# Substitutions in a minibinder against a PEP-CTERM protein

Our target was a bacterial PEP-CTERM sorting domain-containing protein.

Target sequence: MKTKMRFLRLALFAWLTLCLPAGSWAAITVYFSPQDPVVPVGETFTVDLLADMPTDTVLGWGLDVSFDPSVLSLVEPPAIGPLWTPAPFTMDGDGLAGLAFPLPITGNNILLATLKFEALDPGLSDLLAGATLGDLTEGFPLATGGFAQVNYTAGSVNAVPVPGALLLFGSGLAGLLGLRKRSRK

Starting binder sequence: DEEEEEEELEEILREIYERLKNNPDPEDAREAYKILQYIARRSKNPLIKNWAIAFMRMIRRALAKAQ

Modelled complex:
């Protein structure tokens, strides 16, 4: 009798521990795609802000994105993904937010927003998404109430100098302008 | 009755949503916020309350960022 009761308790405990979901797998992951692009200075490019929500179902989201303004510039307001209703006044503000109404959203590779940048100067800029510490207006409100636990994965942009071939074209143009000035003599 | 009231609150929530989609000015958004506060306090349906709270947070964030 004692042996059966011990076996049953051990089997139940083992079953419960095996059935517990991994906490990190239940979290929402916010990330950038492409994550670490290399872009020539002067080029415009896009980066998508995405979320994986494999178990959570959300009513909306609000985030800030930060980057090095000496390296990158946004060329237009961020475009909120098609599954969301954008926050009002997004054309006049810099807030990233979307609302799922009427149907809560879940799933992987969910587009939150597309950011269109220009590479201004050579350098490495981090791309960081996150909720401001203590700002209760940010994050992912859940259909069940409260807010999701979110893992924010950083990206980066490496802005590289203009290739030497373009410098050679520029010196050739300067030479043509110099010939023009001499002929004016 | 409670069910009838909850249907009315949900209809008001949908009406606010449609107004928010259609380029509200800031005054309309502030008025919607007050109505959403009422829905969040009054509703006994957890999903309707959670929607109202989500709308309120989005509006507050948008008004703060519009500066």
């Amino acid at each position: 009798m004692k042996t059966k009761m011990r076996f049953l308790r051990l089997a139940l405990f083992a079953w419960l521990t095996l059935c517990l979901p991994a906490g990190s797998w239940a979290a929402i992951t916010v990330y950038f795609s492409p994550q670490d692009p290399v872009v020539p200075v002067g080029e415009t490019f896009t980066v998508d802000l995405l979320a994986d929500m494999p178990t959570d179902t959300v009513l909306g989201w609000g985030l800030d994105v930060s980057f090095d303004p000496s390296v990158l510039s946004l060329v237009e307001p961020p475009a909120i993904g098609p599954l969301w209703t954008p926050a009002p006044f997004t054309m006049d503000g810099d807030g990233l937010a979307g609302l799922a109404f009427p149907l809560p959203i879940t799933g992987n590779n969910i587009l939150l927003a597309t950011l269109k940048f220009e590479a201004l100067d050579p350098g490495l800029s981090d791309l960081l998404a996150g909720a401001t510490l203590g700002d209760l207006t940010e994050g992912f409100p859940l259909a069940t109430g409260g807010f999701a636990q979110v893992n924010y994965t950083a990206g980066s942009v490496n802005a590289v100098p203009v290739p030497g071939a373009l410098l050679l074209f520029g010196s050739g143009l300067a030479g043509l302008l110099g010939l023009r000035k001499r002929s004016r003599k | 009755d409670e069910e009838e009231e909850e249907e009315e609150l949900e209809e008001i929530l949908r009406e606010i949503y449609e107004r928010l989609k259609n380029n509200p000015d800031p005054e309309d958004a502030r008025e919607a916020y007050k109505i959403l506060q009422y829905i969040a306090r009054r509703s006994k349906n957890p999903l309707i309350k959670n929607w109202a709270i989500a709308f309120m947070r989005m509006i507050r964030r948008a008004l703060a960022k519009a500066q």

Every structure and effect on binding here was computed, so take them as plausible estimates and not as measurements.

## 1. W51S

We began with W51S in the binder's third helix, where Trp51 lay against the target's Leu59, Pro104 and the stretch from Leu99 to Pro102. The result was a large predicted loss, and the starting design remained the incumbent, our best so far. The variant could not be placed reliably, probably because serine left that broad nonpolar patch uncovered.

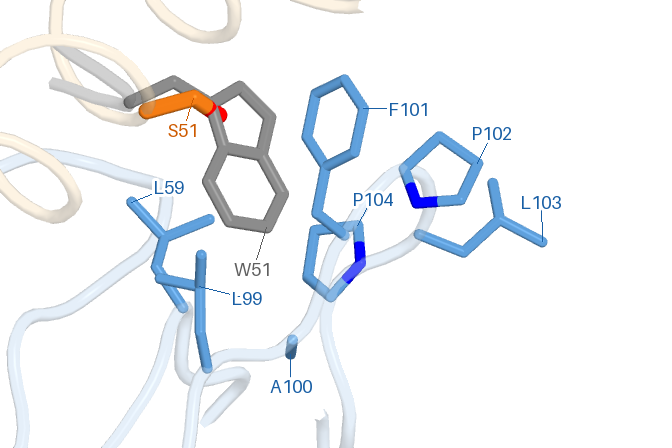
W51S, with the old side chain in gray, the new one in orange, and target residues including Leu59, Leu99 and Phe101 in blue. The close-ups each come from a single predicted structure, whose polar contacts are dashed; the description keeps to bonds found in a majority of the models.

## 2. F55L

One turn along, F55L replaced a ring that touched the target's Leu99 and Phe101. The calculation strongly disfavored it. No convincing complex emerged, which suggested that being hydrophobic was not enough here without phenylalanine's size or flat face.

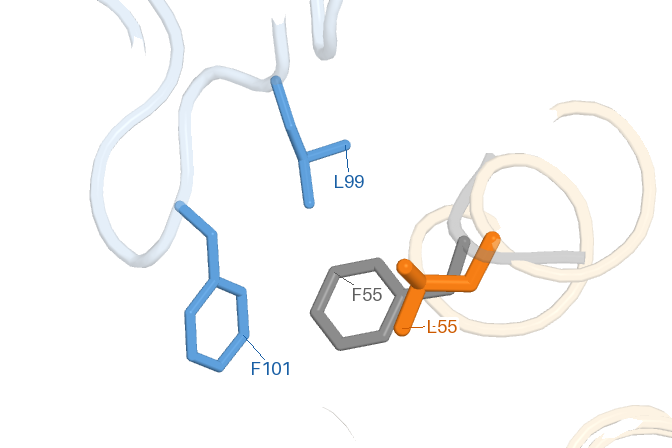
F55L beside target residues Leu99 and Phe101.

## 3. K65T

Near the end of that helix, K65T changed a lysine that formed a salt bridge with the target's Asp64 and rested on its Gly95. This gave a predicted loss. Threonine only grazed target Asp92, and the missing charge pair was the likely cost.

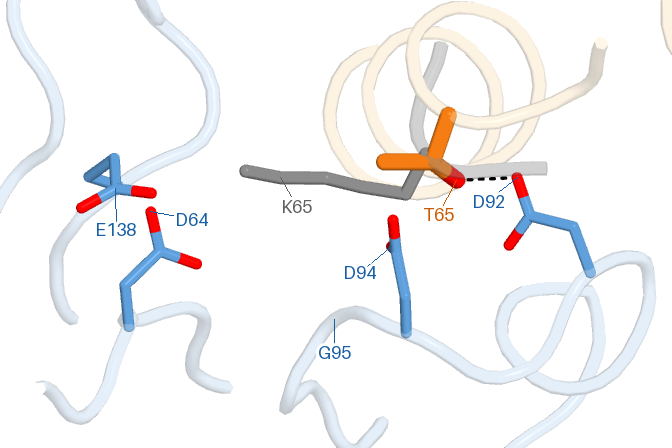
K65T with target residues Asp64, Asp92 and Gly95.

## 4. L13V

Over in the first helix, L13V shortened a side chain that leaned on target Phe101. The predicted loss was large. The binder no longer had a dependable placement, perhaps because valine could not reach the ring or suited the helix less well.

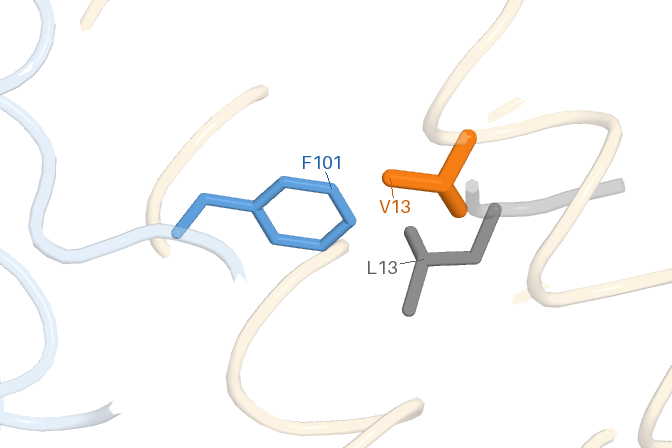
L13V next to target Phe101.

## 5. Y17F and A66P

This variant paired Y17F in the first helix with A66P in the binder's tail. Tyr17 touched the target's Thr85, Leu99 and Phe101, hydrogen-bonding to Thr85 and the Phe101 backbone, while Ala66 met target Phe89.

Together they were heavily disfavored by the calculation. Phe17 kept the same neighbors but, lacking a hydroxyl, lost the hydrogen bonds, and Pro66 made no lasting contact. The binder's Pro24, Trp51 and Arg60 also shed contacts. Either substitution could have been responsible.

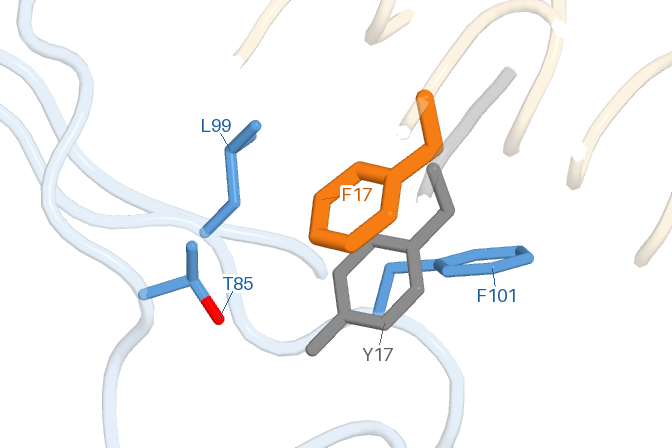
Y17F among target residues Thr85, Leu99 and Phe101.

## 6. A62I

A62I enlarged a third-helix alanine that sat against the target's Pro88 and Phe89. A predicted loss followed. Ile62 retained only Pro88, while the binder's Tyr17 and Trp51 lost target Leu99 and its Pro24 left target Pro88. The extra bulk may have nudged the surfaces apart.

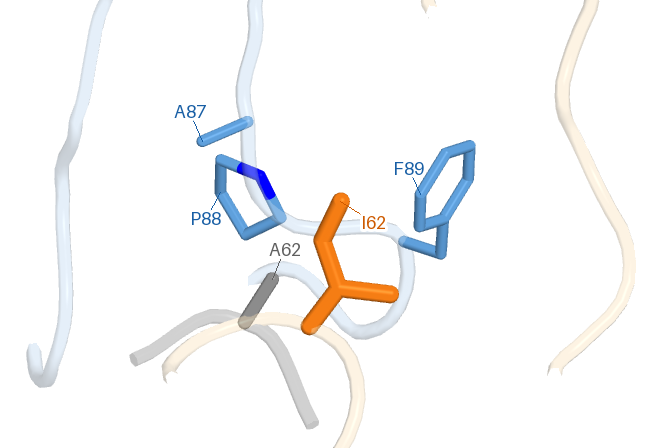
A62I beside target residues Ala87, Pro88 and Phe89.

## 7. L47Y and R61Q

L47Y and R61Q both fell in the third helix. Leu47 touched target Ala143. Arg61 lay against the target's Gly62, Leu63, Thr137 and Glu138, hydrogen-bonded to its backbone at Leu63 and Leu96, and formed salt bridges with its Asp64 and Glu138.

The calculation disfavored the pair. The binder shifted, with Tyr47 touching target Leu59 and Ala143, and Gln61 reaching only target Ala87. Losing arginine's network with little in return was a plausible cause, though the tyrosine may have contributed.

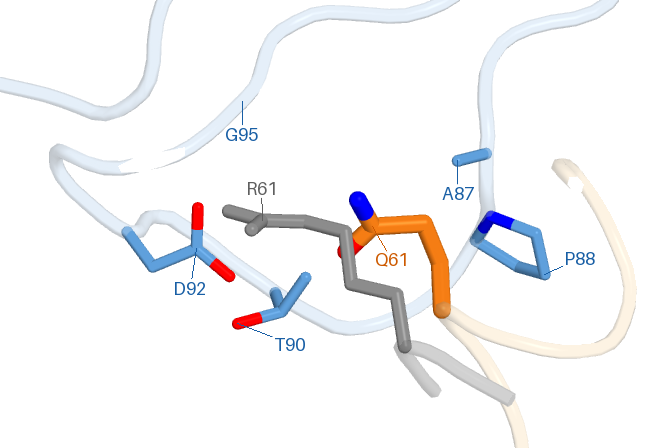
R61Q, with the old binder laid onto the new pose, near target residues Ala87, Pro88 and Gly95.

## 8. W51V and K65N

W51V replaced the tryptophan covering the target patch around Leu59 and Phe101, and K65N replaced the lysine paired with target Asp64. We saw a large predicted loss. There was no trustworthy complex to inspect. Both positions had already fared poorly with smaller residues, so both may have mattered.

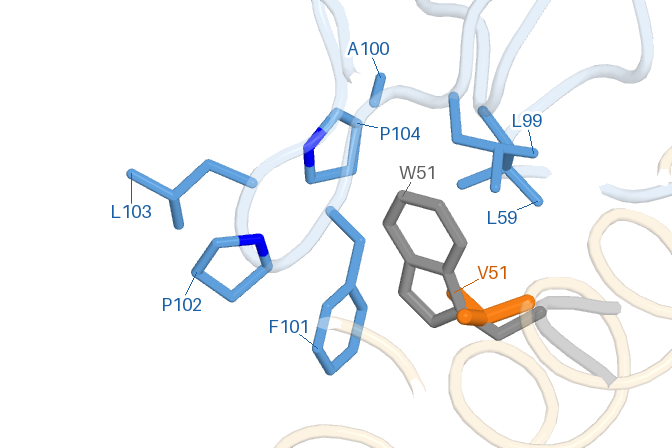
W51V with target residues including Leu59, Leu99, Phe101 and Pro104.

## 9. Y17R and L47Q

Next came Y17R, at the tyrosine hydrogen-bonded to target Thr85 and Phe101, and L47Q, at the leucine touching target Ala143. The prediction was essentially unchanged, so the starting design stayed the incumbent. Arg17 preserved the hydrogen bonds, Gln47 found no steady partner, and binder Ala54 lost target Pro141. This hinted that hydrogen bonding mattered more than a ring at binder position 17.

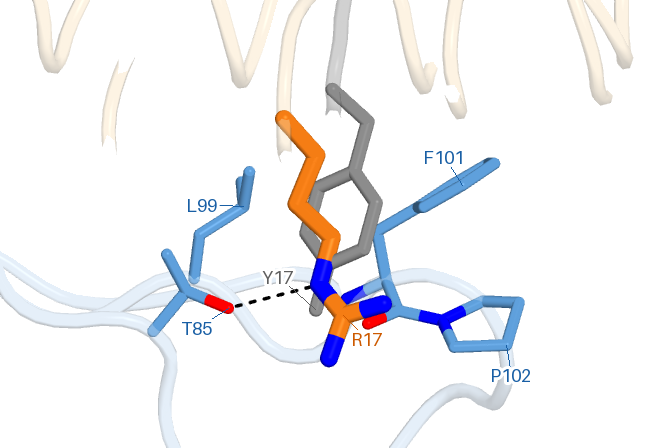
Y17R near target residues Thr85, Leu99 and Phe101.

## 10. A54P

In the middle of the third helix, A54P replaced an alanine nestled against the target's Leu59 and Pro141. It was strongly disfavored by the calculation, and no reliable binding arrangement appeared. Proline cannot donate a backbone hydrogen bond, so it probably distorted the helix carrying most of the interface.

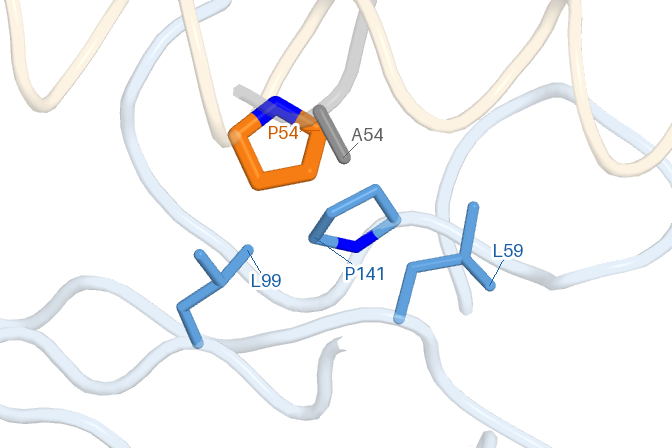
A54P with target residues Leu59, Leu99 and Pro141.

## 11. R61F and A64K

R61F exchanged the arginine that bridged the target's Asp64 and Glu138, while A64K, a turn further on, changed an alanine with no regular target contact. This was a predicted gain, and the variant became the incumbent, carrying both substitutions forward.

Phe61 settled against the target's Gly62, Gly95, Leu96, Ala97, Thr137 and Glu138. Lys64 formed salt bridges with target Asp135 and Glu138 and a hydrogen bond to Thr137, and binder Asn23 bonded to the backbone of target Phe89. The ring may have suited the flat surface left by the glycines while lysine took over the charge pairing, but neither was tested alone.

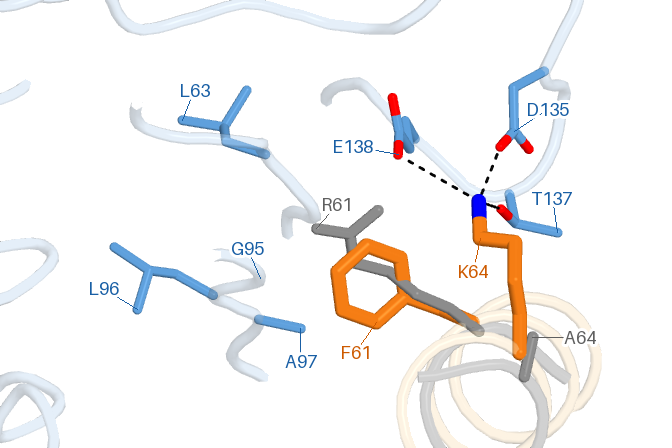
R61F and A64K with target residues including Gly95, Leu96, Asp135, Thr137 and Glu138.

## 12. M58I

On the new incumbent, M58I altered a third-helix methionine that spanned the target's Ala87, Pro88, Ala97, Gly98 and Leu99. The calculation returned a loss. Isoleucine reached only Ala87 and Leu99, so in this setting the shorter, branched side chain seemed to fit less well.

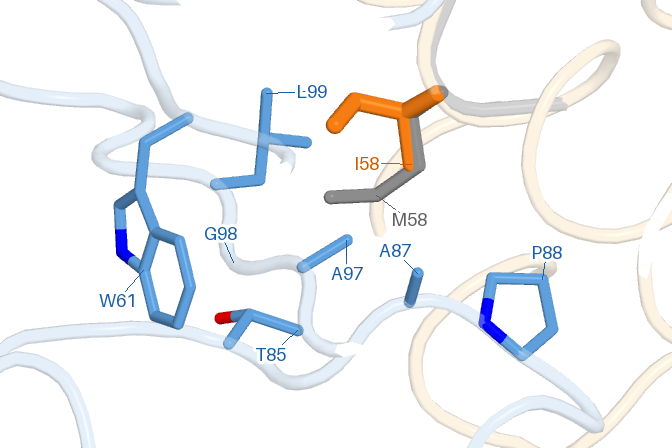
M58I among target residues including Ala87, Pro88, Ala97, Gly98 and Leu99.

## 13. Y17H

Y17H revisited the tyrosine that touched target Leu99 and hydrogen-bonded to Thr85 and the Phe101 backbone. The calculation favored it, and His17 joined Phe61 and Lys64 in the incumbent.

Histidine kept the Thr85 bond and still touched Phe101, but gave up the backbone bond and Leu99. Binder Asn23 lost its bond too, and Met58 left target Ala97 and Gly98. The contacts did not explain the gain, although every tolerated residue here had bonded to Thr85.

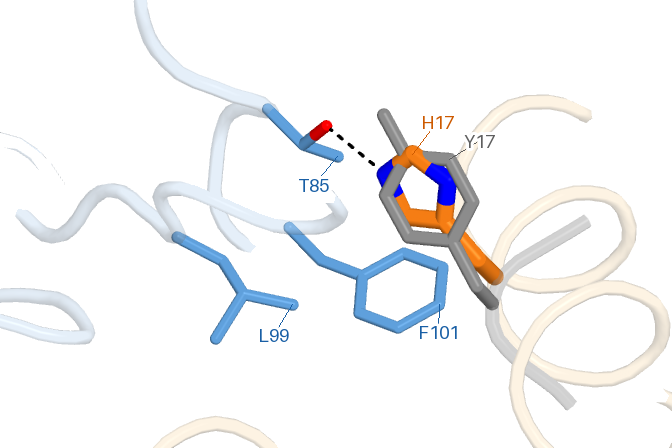
Y17H beside target residues Thr85, Leu99 and Phe101.

## 14. R14Q and A66M

R14Q changed a first-helix arginine lying on target Phe101, and A66M changed the tail alanine beside target Phe89. The calculation showed no real preference, and the incumbent stood. Both new residues kept those partners, suggesting some latitude at these positions.

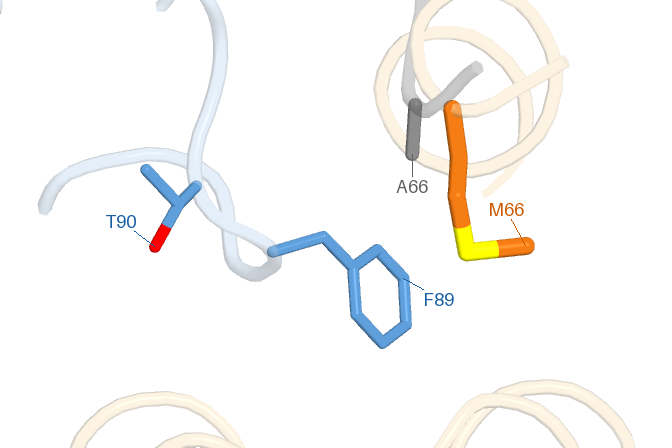
A66M near target residues Phe89 and Thr90.

## 15. R57M

Back in the third helix, R57M replaced an arginine that hydrogen-bonded to the backbone of target Leu136 and touched Phe147. The outcome was a large predicted loss. Yet methionine contacted the target's Thr137, Glu138, Pro141 and Phe147, and the binder's Ala54 and Met58 gained contacts as well. Added packing apparently could not replace arginine's hydrogen bond or its charge.

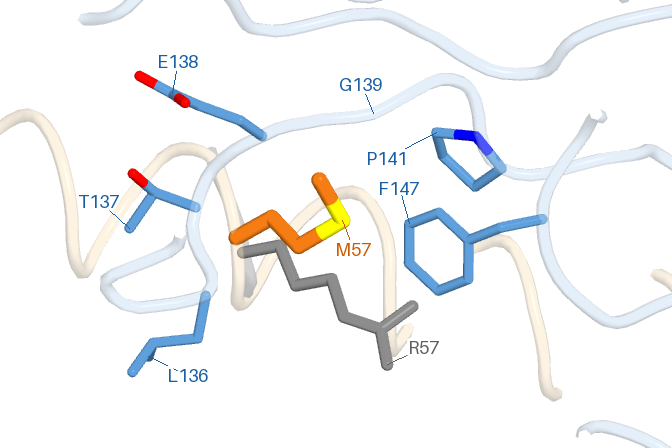
R57M with target residues including Leu136, Glu138, Pro141 and Phe147.

## 16. E10F

E10F put a ring in place of a first-helix glutamate that had no stable contact with the target. The prediction came out about level, and the substitution was not kept. Phe10 did reach target Phe101, but several binder residues already surrounded that ring, so another perhaps added little.

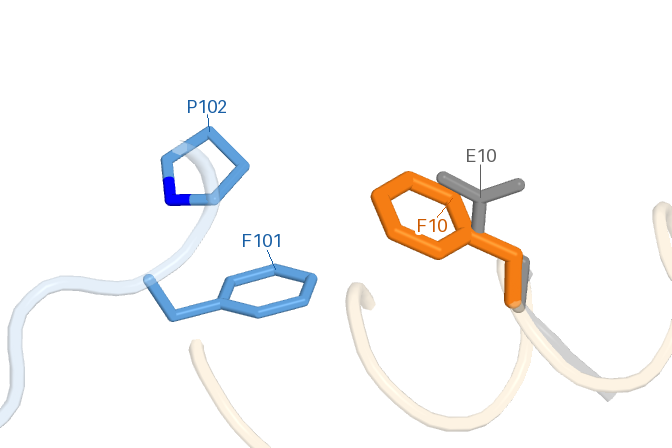
E10F beside target residues Phe101 and Pro102.

## 17. E10F and M58I

Here E10F, at that same unengaged glutamate, was combined with M58I, at a methionine that by now touched only target Ala87 and Leu99. Neither a gain nor a loss was predicted, and the incumbent remained.

Phe10 again met target Phe101, Ile58 reached the target's Ala87, Ala97, Gly98 and Leu99, and binder Arg57 added target Thr137 and Pro141. Isoleucine's fit therefore seemed to depend on its surroundings, though we could not tell whether His17 or Phe10 made the difference.

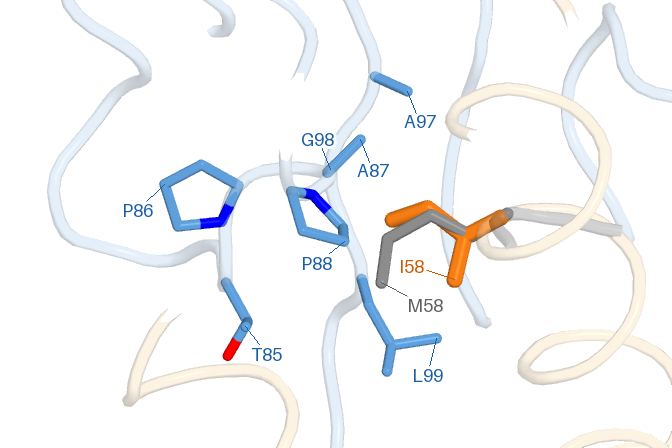
M58I with target residues including Ala87, Ala97, Gly98 and Leu99.

## What this target wanted from a binder

The best design carried Y17H, R61F and A64K. It showed a large predicted gain over the start, with a confidently modelled interface.

Final binder sequence: DEEEEEEELEEILREIHERLKNNPDPEDAREAYKILQYIARRSKNPLIKNWAIAFMRMIRFALKKAQ

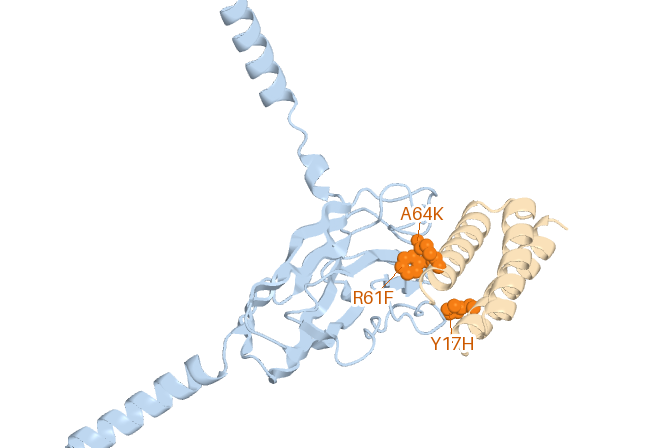
The whole final complex, with the target in pale blue, the binder in pale orange, and the side chains changed by Y17H, R61F and A64K as orange spheres.

So what should you take away? The predictions favored large hydrophobic side chains around the target's Leu99 and Phe101, supplied by the binder's Trp51, Phe55 and Leu13. Beside them, they favored a residue at binder position 17 that could hydrogen-bond to target Thr85, with histidine the best of those tried.

Further along the third helix, they favored Phe61 together with Lys64, one lying on the target's surface near Gly95 and the other pairing with its Asp135 and Glu138. They also favored keeping the binder's Arg57 for the backbone of target Leu136, and its Lys65 for target Asp64 and Asp94. Methionine was the safer choice at binder position 58, while positions 10, 14 and 47 appeared more forgiving.

The predictions argued against shrinking the hydrophobic anchors, removing the charge at binder position 57 or 65, crowding position 62, or putting proline inside the third helix. Extra contacts alone did not guarantee a predicted gain: each side chain apparently had to suit the shape and chemistry of the surface it faced.